# Varying a minibinder against EUBELI_00985

The target is the UPF0291 protein EUBELI_00985 from Lachnospira eligens. Its binding site runs along helices and onto short strands, with hydrophobic side chains bordered by charged ones.

Target sequence: MVTEKTLERINELYHKSKAEGLTDAELAEQKQLRADYVKAFRENLRGQLESIKIKNPDGSLIDVKARHDEKMKRLAEEQAEKGN

Starting minibinder, 93 residues: SLSPADAILLLLGRIENLFAAFLEEALGKVESRREFRRALRRLKREVSREMRRLKRYIQDPETLRQIRRVLRRHIHPNEGFWYAARVFGLDNQ

Predicted starting complex, target first:
């Protein structure tokens, strides 16, 4: 989850990096917080898109969320069977 | 052949990837307002291309309008958690 506090810390690390540089620990923190932000953004965008009711030409509804969830379930099952 | 529902899922995934790539660039590489605006314009063009492809499978204007509204929210700094916009002072524009 990305919070206002997370965004404030990302901003703080950016400005510190430009002014004086980051320690190794701060660089690792920066990389993780940026990844968390991107992940949270992707999840929010996907969730909003999947909530939209999309209709097939025949009048039936496409459940994008259900199709995505089933695809992820199959992928996890395939990875478990292959020992990944 | 790919079903309409599967094609829609694929294209929405491509759009999601475009936004993620934009964010990674903005967070890691963009160093000026000019660079940010350039990257944002590129994102808008790429999203428009994918929206044209989506129109092959989605005929309902209301559905398309809802999709465009979601994408606009995630492009505009005040609605979409665009960290880079705040860092470069673009959140007031």
């Amino acid at each position: 989850m990305v919070t206002e506090k997370t965004l404030e810390r990302i901003n703080e690390l950016y400005h510190k990096s430009k002014a004086e540089g980051l320690t190794d620990a701060e660089l690792a923190e920066q990389k993780q917080l940026r990844a968390d932000y991107v992940k949270a953004f992707r999840e929010n965008l996907r969730g909003q898109l999947e909530s939209i009711k999309i209709k097939n030409p025949d009048g039936s509804l496409i459940d994008v969320k259900a199709r995505h969830d089933e695809k992820m379930k199959r992928l996890a099952e395939e990875q478990a069977e292959k020992g990944n | 052949s790919l079903s309409p529902a599967d094609a829609i899922l694929l294209l929405l995934g491509r759009i999601e990837n475009l936004f993620a790539a934009f964010l990674e660039e903005a967070l890691g590489k963009v160093e000026s307002r000019r660079e940010f605006r350039r990257a944002l314009r590129r994102l808008k063009r790429e999203v428009s291309r994918e929206m044209r492809r989506l129109k092959r499978y989605i005929q309902d204007p209301e559905t398309l309008r809802q999709i465009r509204r979601v994408l606009r929210r995630h492009i505009h700094p005040n609605e979409g958690f665009w960290y880079a916009a705040r860092v470069f002072g673009l959140d007031n524009q």

The binder's first and third helices cover target Phe41, Leu45, Leu49, Ile52 and Ile54, while its acidic residues pair with target Lys18, Arg42, Arg46 and Arg67. Every structure and outcome here is a computed prediction, and none has been measured. Each round edits the running best, initially the starting design.

## Round 1

Phenylalanine in place of Leu27, arginine in place of His76 and glutamate in place of Gly80 leave predicted affinity about the same. Phe27 keeps leucine's contacts with target Arg34 and also reaches Tyr37 and Val38, while the other two positions hardly engage. The extra packing brings no net benefit, and the edits are dropped.

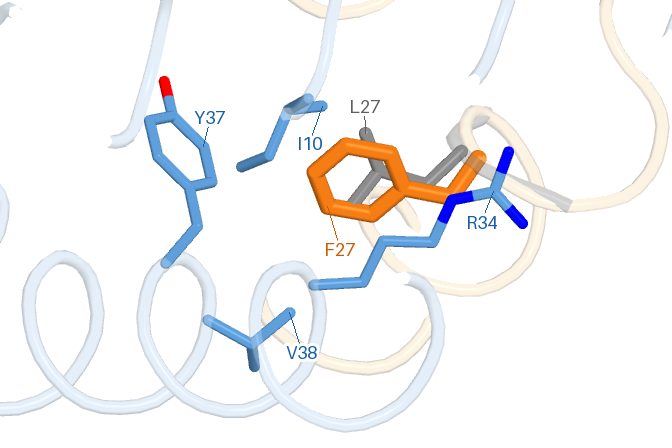
Phenylalanine (orange) in place of Leu27 (gray), with target Arg34, Tyr37 and Val38 (blue). Each close-up shows one of several predicted models, with close polar atoms joined by dashes; the description keeps to bonds found in a majority of the models.

## Round 2

Valine in place of Ile67 and tyrosine in place of Trp82 are predicted to be tolerated, but are not kept. Unlike the tryptophan, Tyr82 engages the target, hydrogen-bonding to Glu4 and lying against Leu7. The shorter Val67 only grazes target Ile52, where isoleucine packs, so the effects may cancel.

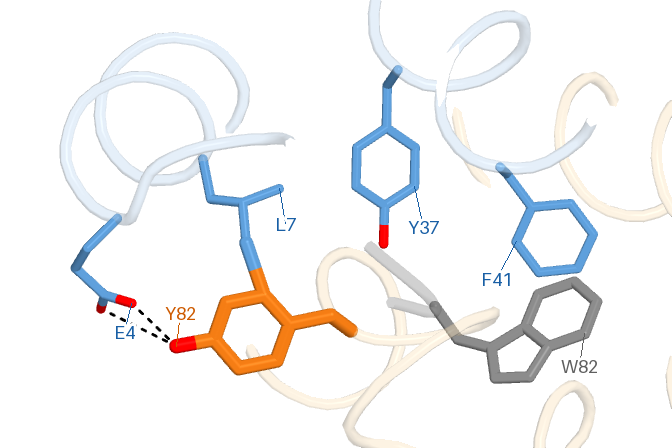
Tyrosine in place of Trp82, with target Glu4, Leu7 and Tyr37.

## Round 3

With tryptophan in place of Ile8 and serine in place of Tyr83, the design underperforms in silico and is set aside. Trp8 extends the packing from target Ile54 to Leu49 and Val64. Ser83 trades contact with target Leu7 for a backbone hydrogen bond to Tyr37. Binder Glu16 and Asn17 both lose target Arg42, suggesting an unfavorable shift of the first helix.

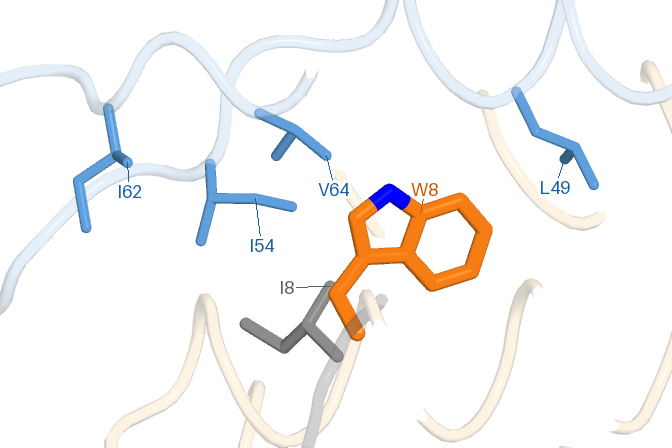
Tryptophan in place of Ile8, with target Leu49, Ile54 and Val64.

## Round 4

Alanine in place of Glu16 and isoleucine in place of Ala85 give a predicted gain, and both enter the running best. Glutamate's salt bridges to target Arg42 and Arg46 disappear, and Ala16 nestles against Leu45 and Arg46. Burying a charge costs hydration, which those bridges may not repay. Position 85 makes no lasting contact either way, but its contribution cannot be separated.

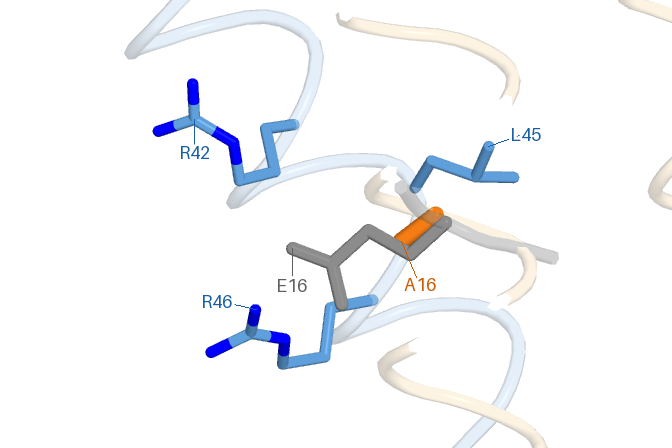
Alanine in place of Glu16, with target Arg42, Leu45 and Arg46.

## Round 5

With glutamine in place of Pro4 and serine in place of Thr63, predicted affinity is higher, and both are carried forward. Proline only brushes target Ile62, whereas Gln4 rests on it and hydrogen-bonds to Asn56. Ser63 preserves threonine's contacts with target Ile54 and the Lys55 backbone. The new amide contact is a plausible explanation, though neither edit is tested alone.

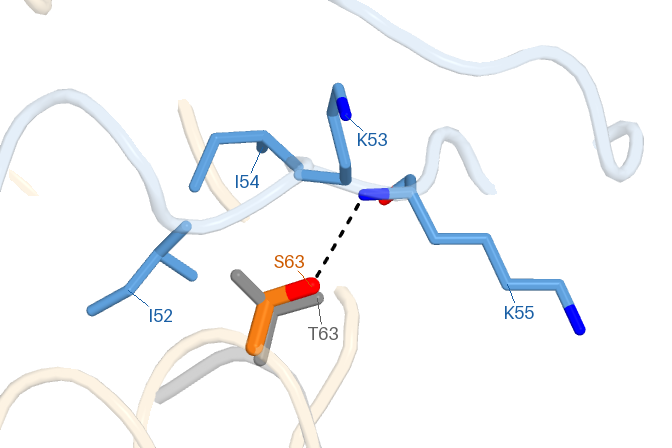
Serine in place of Thr63, with target Ile54 and Lys55.

## Round 6

Tryptophan in place of Leu12 and glutamate in place of Asn17 have a neutral predicted effect, so the running best stands. Trp12 still covers target Leu49, adding a hydrogen bond to its backbone and contact with Glu50. Glu17 turns a hydrogen bond with target Arg42 into a salt bridge. These contacts do not explain the lack of improvement.

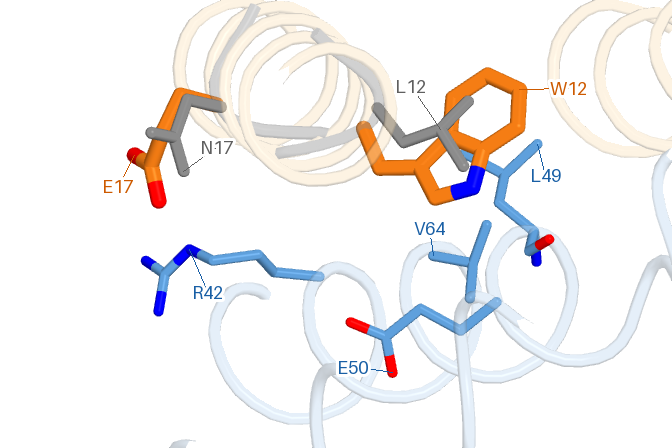
Tryptophan in place of Leu12 and glutamate in place of Asn17, with target Arg42, Leu49 and Glu50.

## Round 7

Aspartate in place of Leu2, isoleucine in place of Leu12 and tyrosine in place of Gln59 make little predicted difference and are dropped. Position 2, previously free, pairs with target Arg67. Ile12 touches target Glu50 as well as Leu49, and Tyr59 firms up a glancing contact with target Pro57. Binder Leu9 loses target Arg67, possibly offsetting these additions.

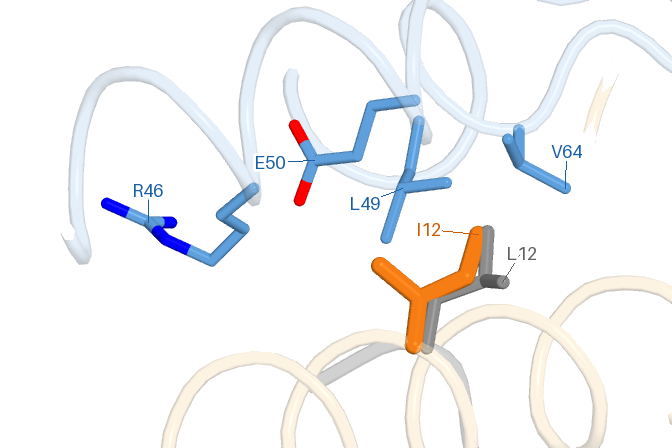
Isoleucine in place of Leu12, with target Leu49 and Glu50.

## Round 8

With leucine in place of Arg73 and methionine in place of Gly89, predicted affinity holds level, and neither is retained. Leucine cannot supply arginine's hydrogen bond to target Gln48. Met89 settles against target Tyr14, which glycine only skims, and adds a backbone hydrogen bond, perhaps an even trade.

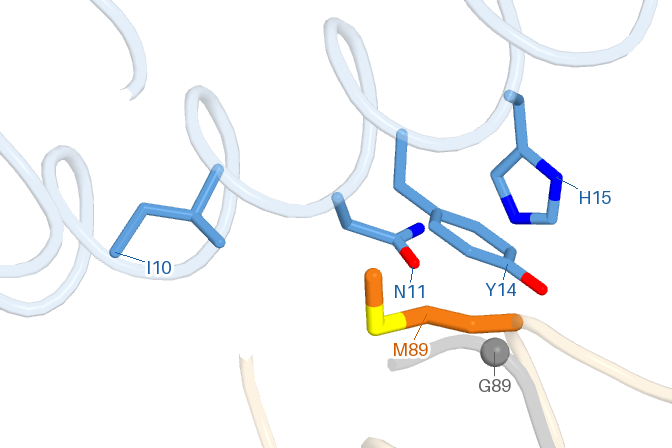
Methionine in place of Gly89, with target Asn11, Tyr14 and His15.

## Round 9

Isoleucine in place of Ala16, valine in place of Leu23 and aspartate in place of Leu27 are predicted to be tolerated, without displacing the running best. Ile16 adds target Leu49 to alanine's contacts, suggesting room for a larger nonpolar group. Val23 keeps target Tyr37 and Phe41 but loses Val38. Asp27 exchanges a backbone hydrogen bond with target Arg34 for a salt bridge.

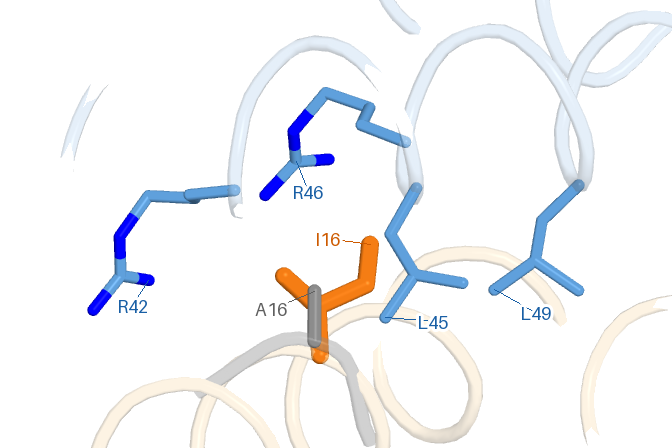
Isoleucine in place of Ala16, with target Leu45, Arg46 and Leu49.

## Round 10

Valine in place of Gln4 and isoleucine in place of Gln59 bring neither a predicted gain nor a loss, and are not kept. Val4 forfeits the hydrogen bond to target Asn56 and most contact with Ile62. Ile59 sits more firmly on target Pro57 than glutamine does, which may compensate.

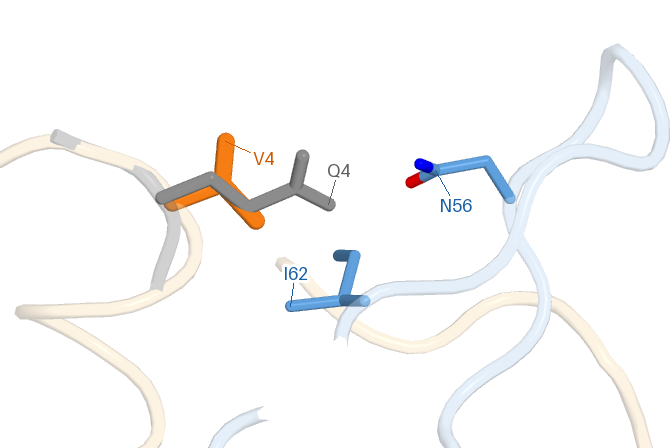
Valine in place of Gln4, with target Asn56 and Ile62.

## Round 11

Given glutamate in place of Leu2 and glycine in place of Pro77, the design roughly matches the running best in silico and does not replace it. Glu2 forms a salt bridge with target Arg67 that leucine cannot, while position 77 stays off the interface. As in round 7, this charge pair comes with no evident advantage, perhaps because water competes for it.

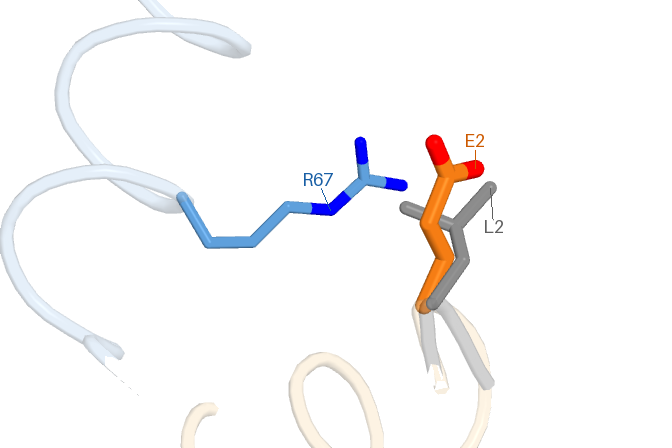
Glutamate in place of Leu2, with target Arg67.

## Round 12

Arginine in place of Gln4 and valine in place of Ile75 leave predicted affinity essentially unchanged, and the running best stays. Arginine, also long with a polar tip, reproduces glutamine's hydrogen bond to target Asn56 and its packing against Ile62. Neither residue at position 75 makes a consistent target contact.

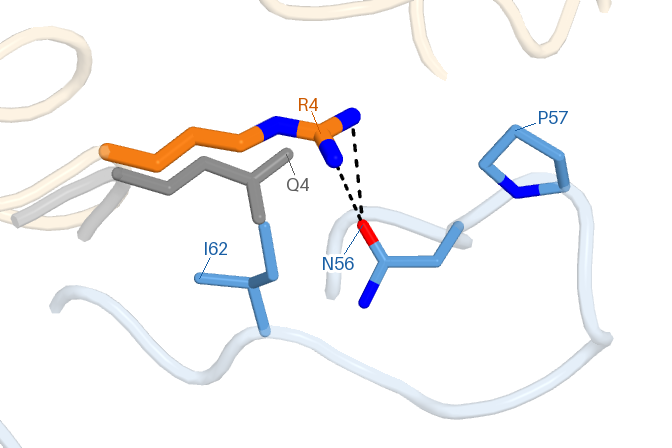
Arginine in place of Gln4, with target Asn56, Pro57 and Ile62.

## Round 13

Arginine in place of Gln4, now with glutamate in place of Gln66, produces a predicted loss and is discarded. Arg4 keeps target Asn56 but loses Ile62, while Glu66 lies against target Ile52 as glutamine does. Since Arg4 is tolerated in round 12, suspicion falls on the new charge beside hydrophobic Ile52, although that edit is not isolated.

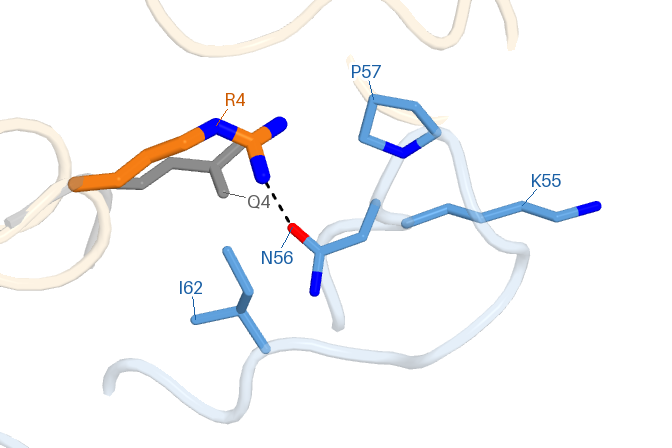
Arginine in place of Gln4, with target Lys55, Asn56 and Ile62.

## Round 14

For histidine in place of Leu12, alanine in place of Val87 and glycine in place of Phe88, the predicted effect is positive, and all three join the running best. His12 keeps target Leu49 and adds Glu50, but so do tryptophan and isoleucine in rounds without a gain. The trimmed loop residues release target Ile10 and Tyr14, while binder Arg86 now meets Tyr14 and binder Phe81 meets target Tyr37. Smaller side chains may let this end settle differently, but no single edit can take the credit.

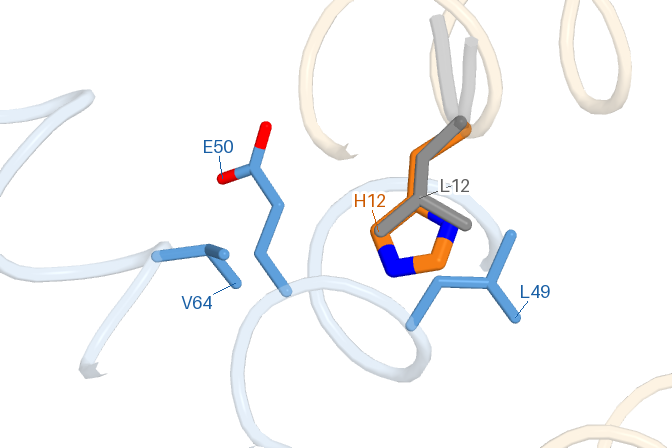
Histidine in place of Leu12, with target Leu49, Glu50 and Val64.

## Round 15

Glutamine in place of Leu9 and lysine in place of both Leu23 and Leu90 are predicted to be neutral and are not adopted. Gln9 loses target Glu50 but stays against Val64 and His68, hydrogen-bonding to the latter. Lys23 retains target Tyr37 and Phe41, presumably through its hydrocarbon stem. Position 90, previously free, just brushes target Asn11.

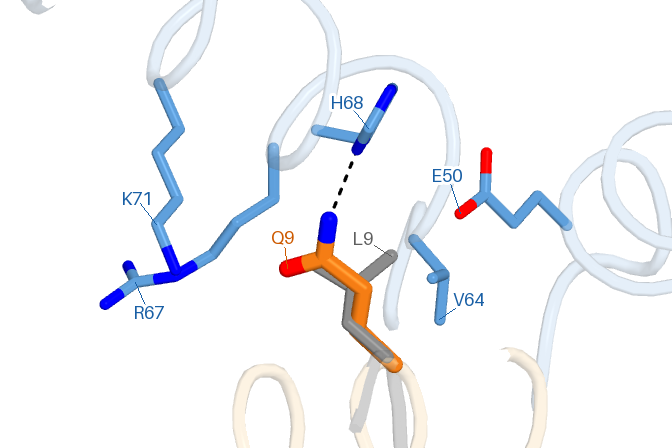
Glutamine in place of Leu9, with target Glu50, Val64 and His68.

## What this target wants

The overall best design comes from round 14 and includes the edits of rounds 4 and 5. Its predicted affinity is far higher than the starting design's, and its interface is modelled with confidence.

Final sequence: SLSQADAILLLHGRIANLFAAFLEEALGKVESRREFRRALRRLKREVSREMRRLKRYIQDPESLRQIRRVLRRHIHPNEGFWYAIRAGGLDNQ

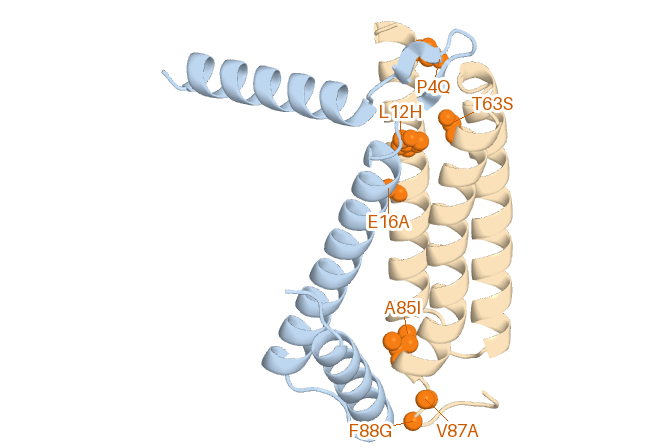
The final complex, with the target pale blue, the binder pale orange and side chains that differ from the start as orange spheres.

The predictions favor a largely hydrophobic center. Binder Phe19, Leu23 and His74 gather around target Phe41; binder Ile67, Val70 and Leu71 cover target Leu49 and Ile52; and binder Ile8 and Leu9 meet target Ile54, Val64 and His68. Long polar side chains are tolerated at positions 9 and 23.

Beside this center, the favored designs have a nonpolar residue at binder position 16, and histidine at 12 together with small residues at 87 and 88. At the edges, binder Ser63 hydrogen-bonds to the target backbone, and acidic residues at 6 and 31 pair with basic target side chains. A long polar residue at position 4 reaches target Asn56, though that bond appears replaceable.

The predictions argue against tryptophan at 8 combined with serine at 83, and probably against a negative charge at 66. Variants adding salt bridges from positions 2, 17 or 27 bring no predicted gain, so an extra contact alone is a weak reason to keep an edit.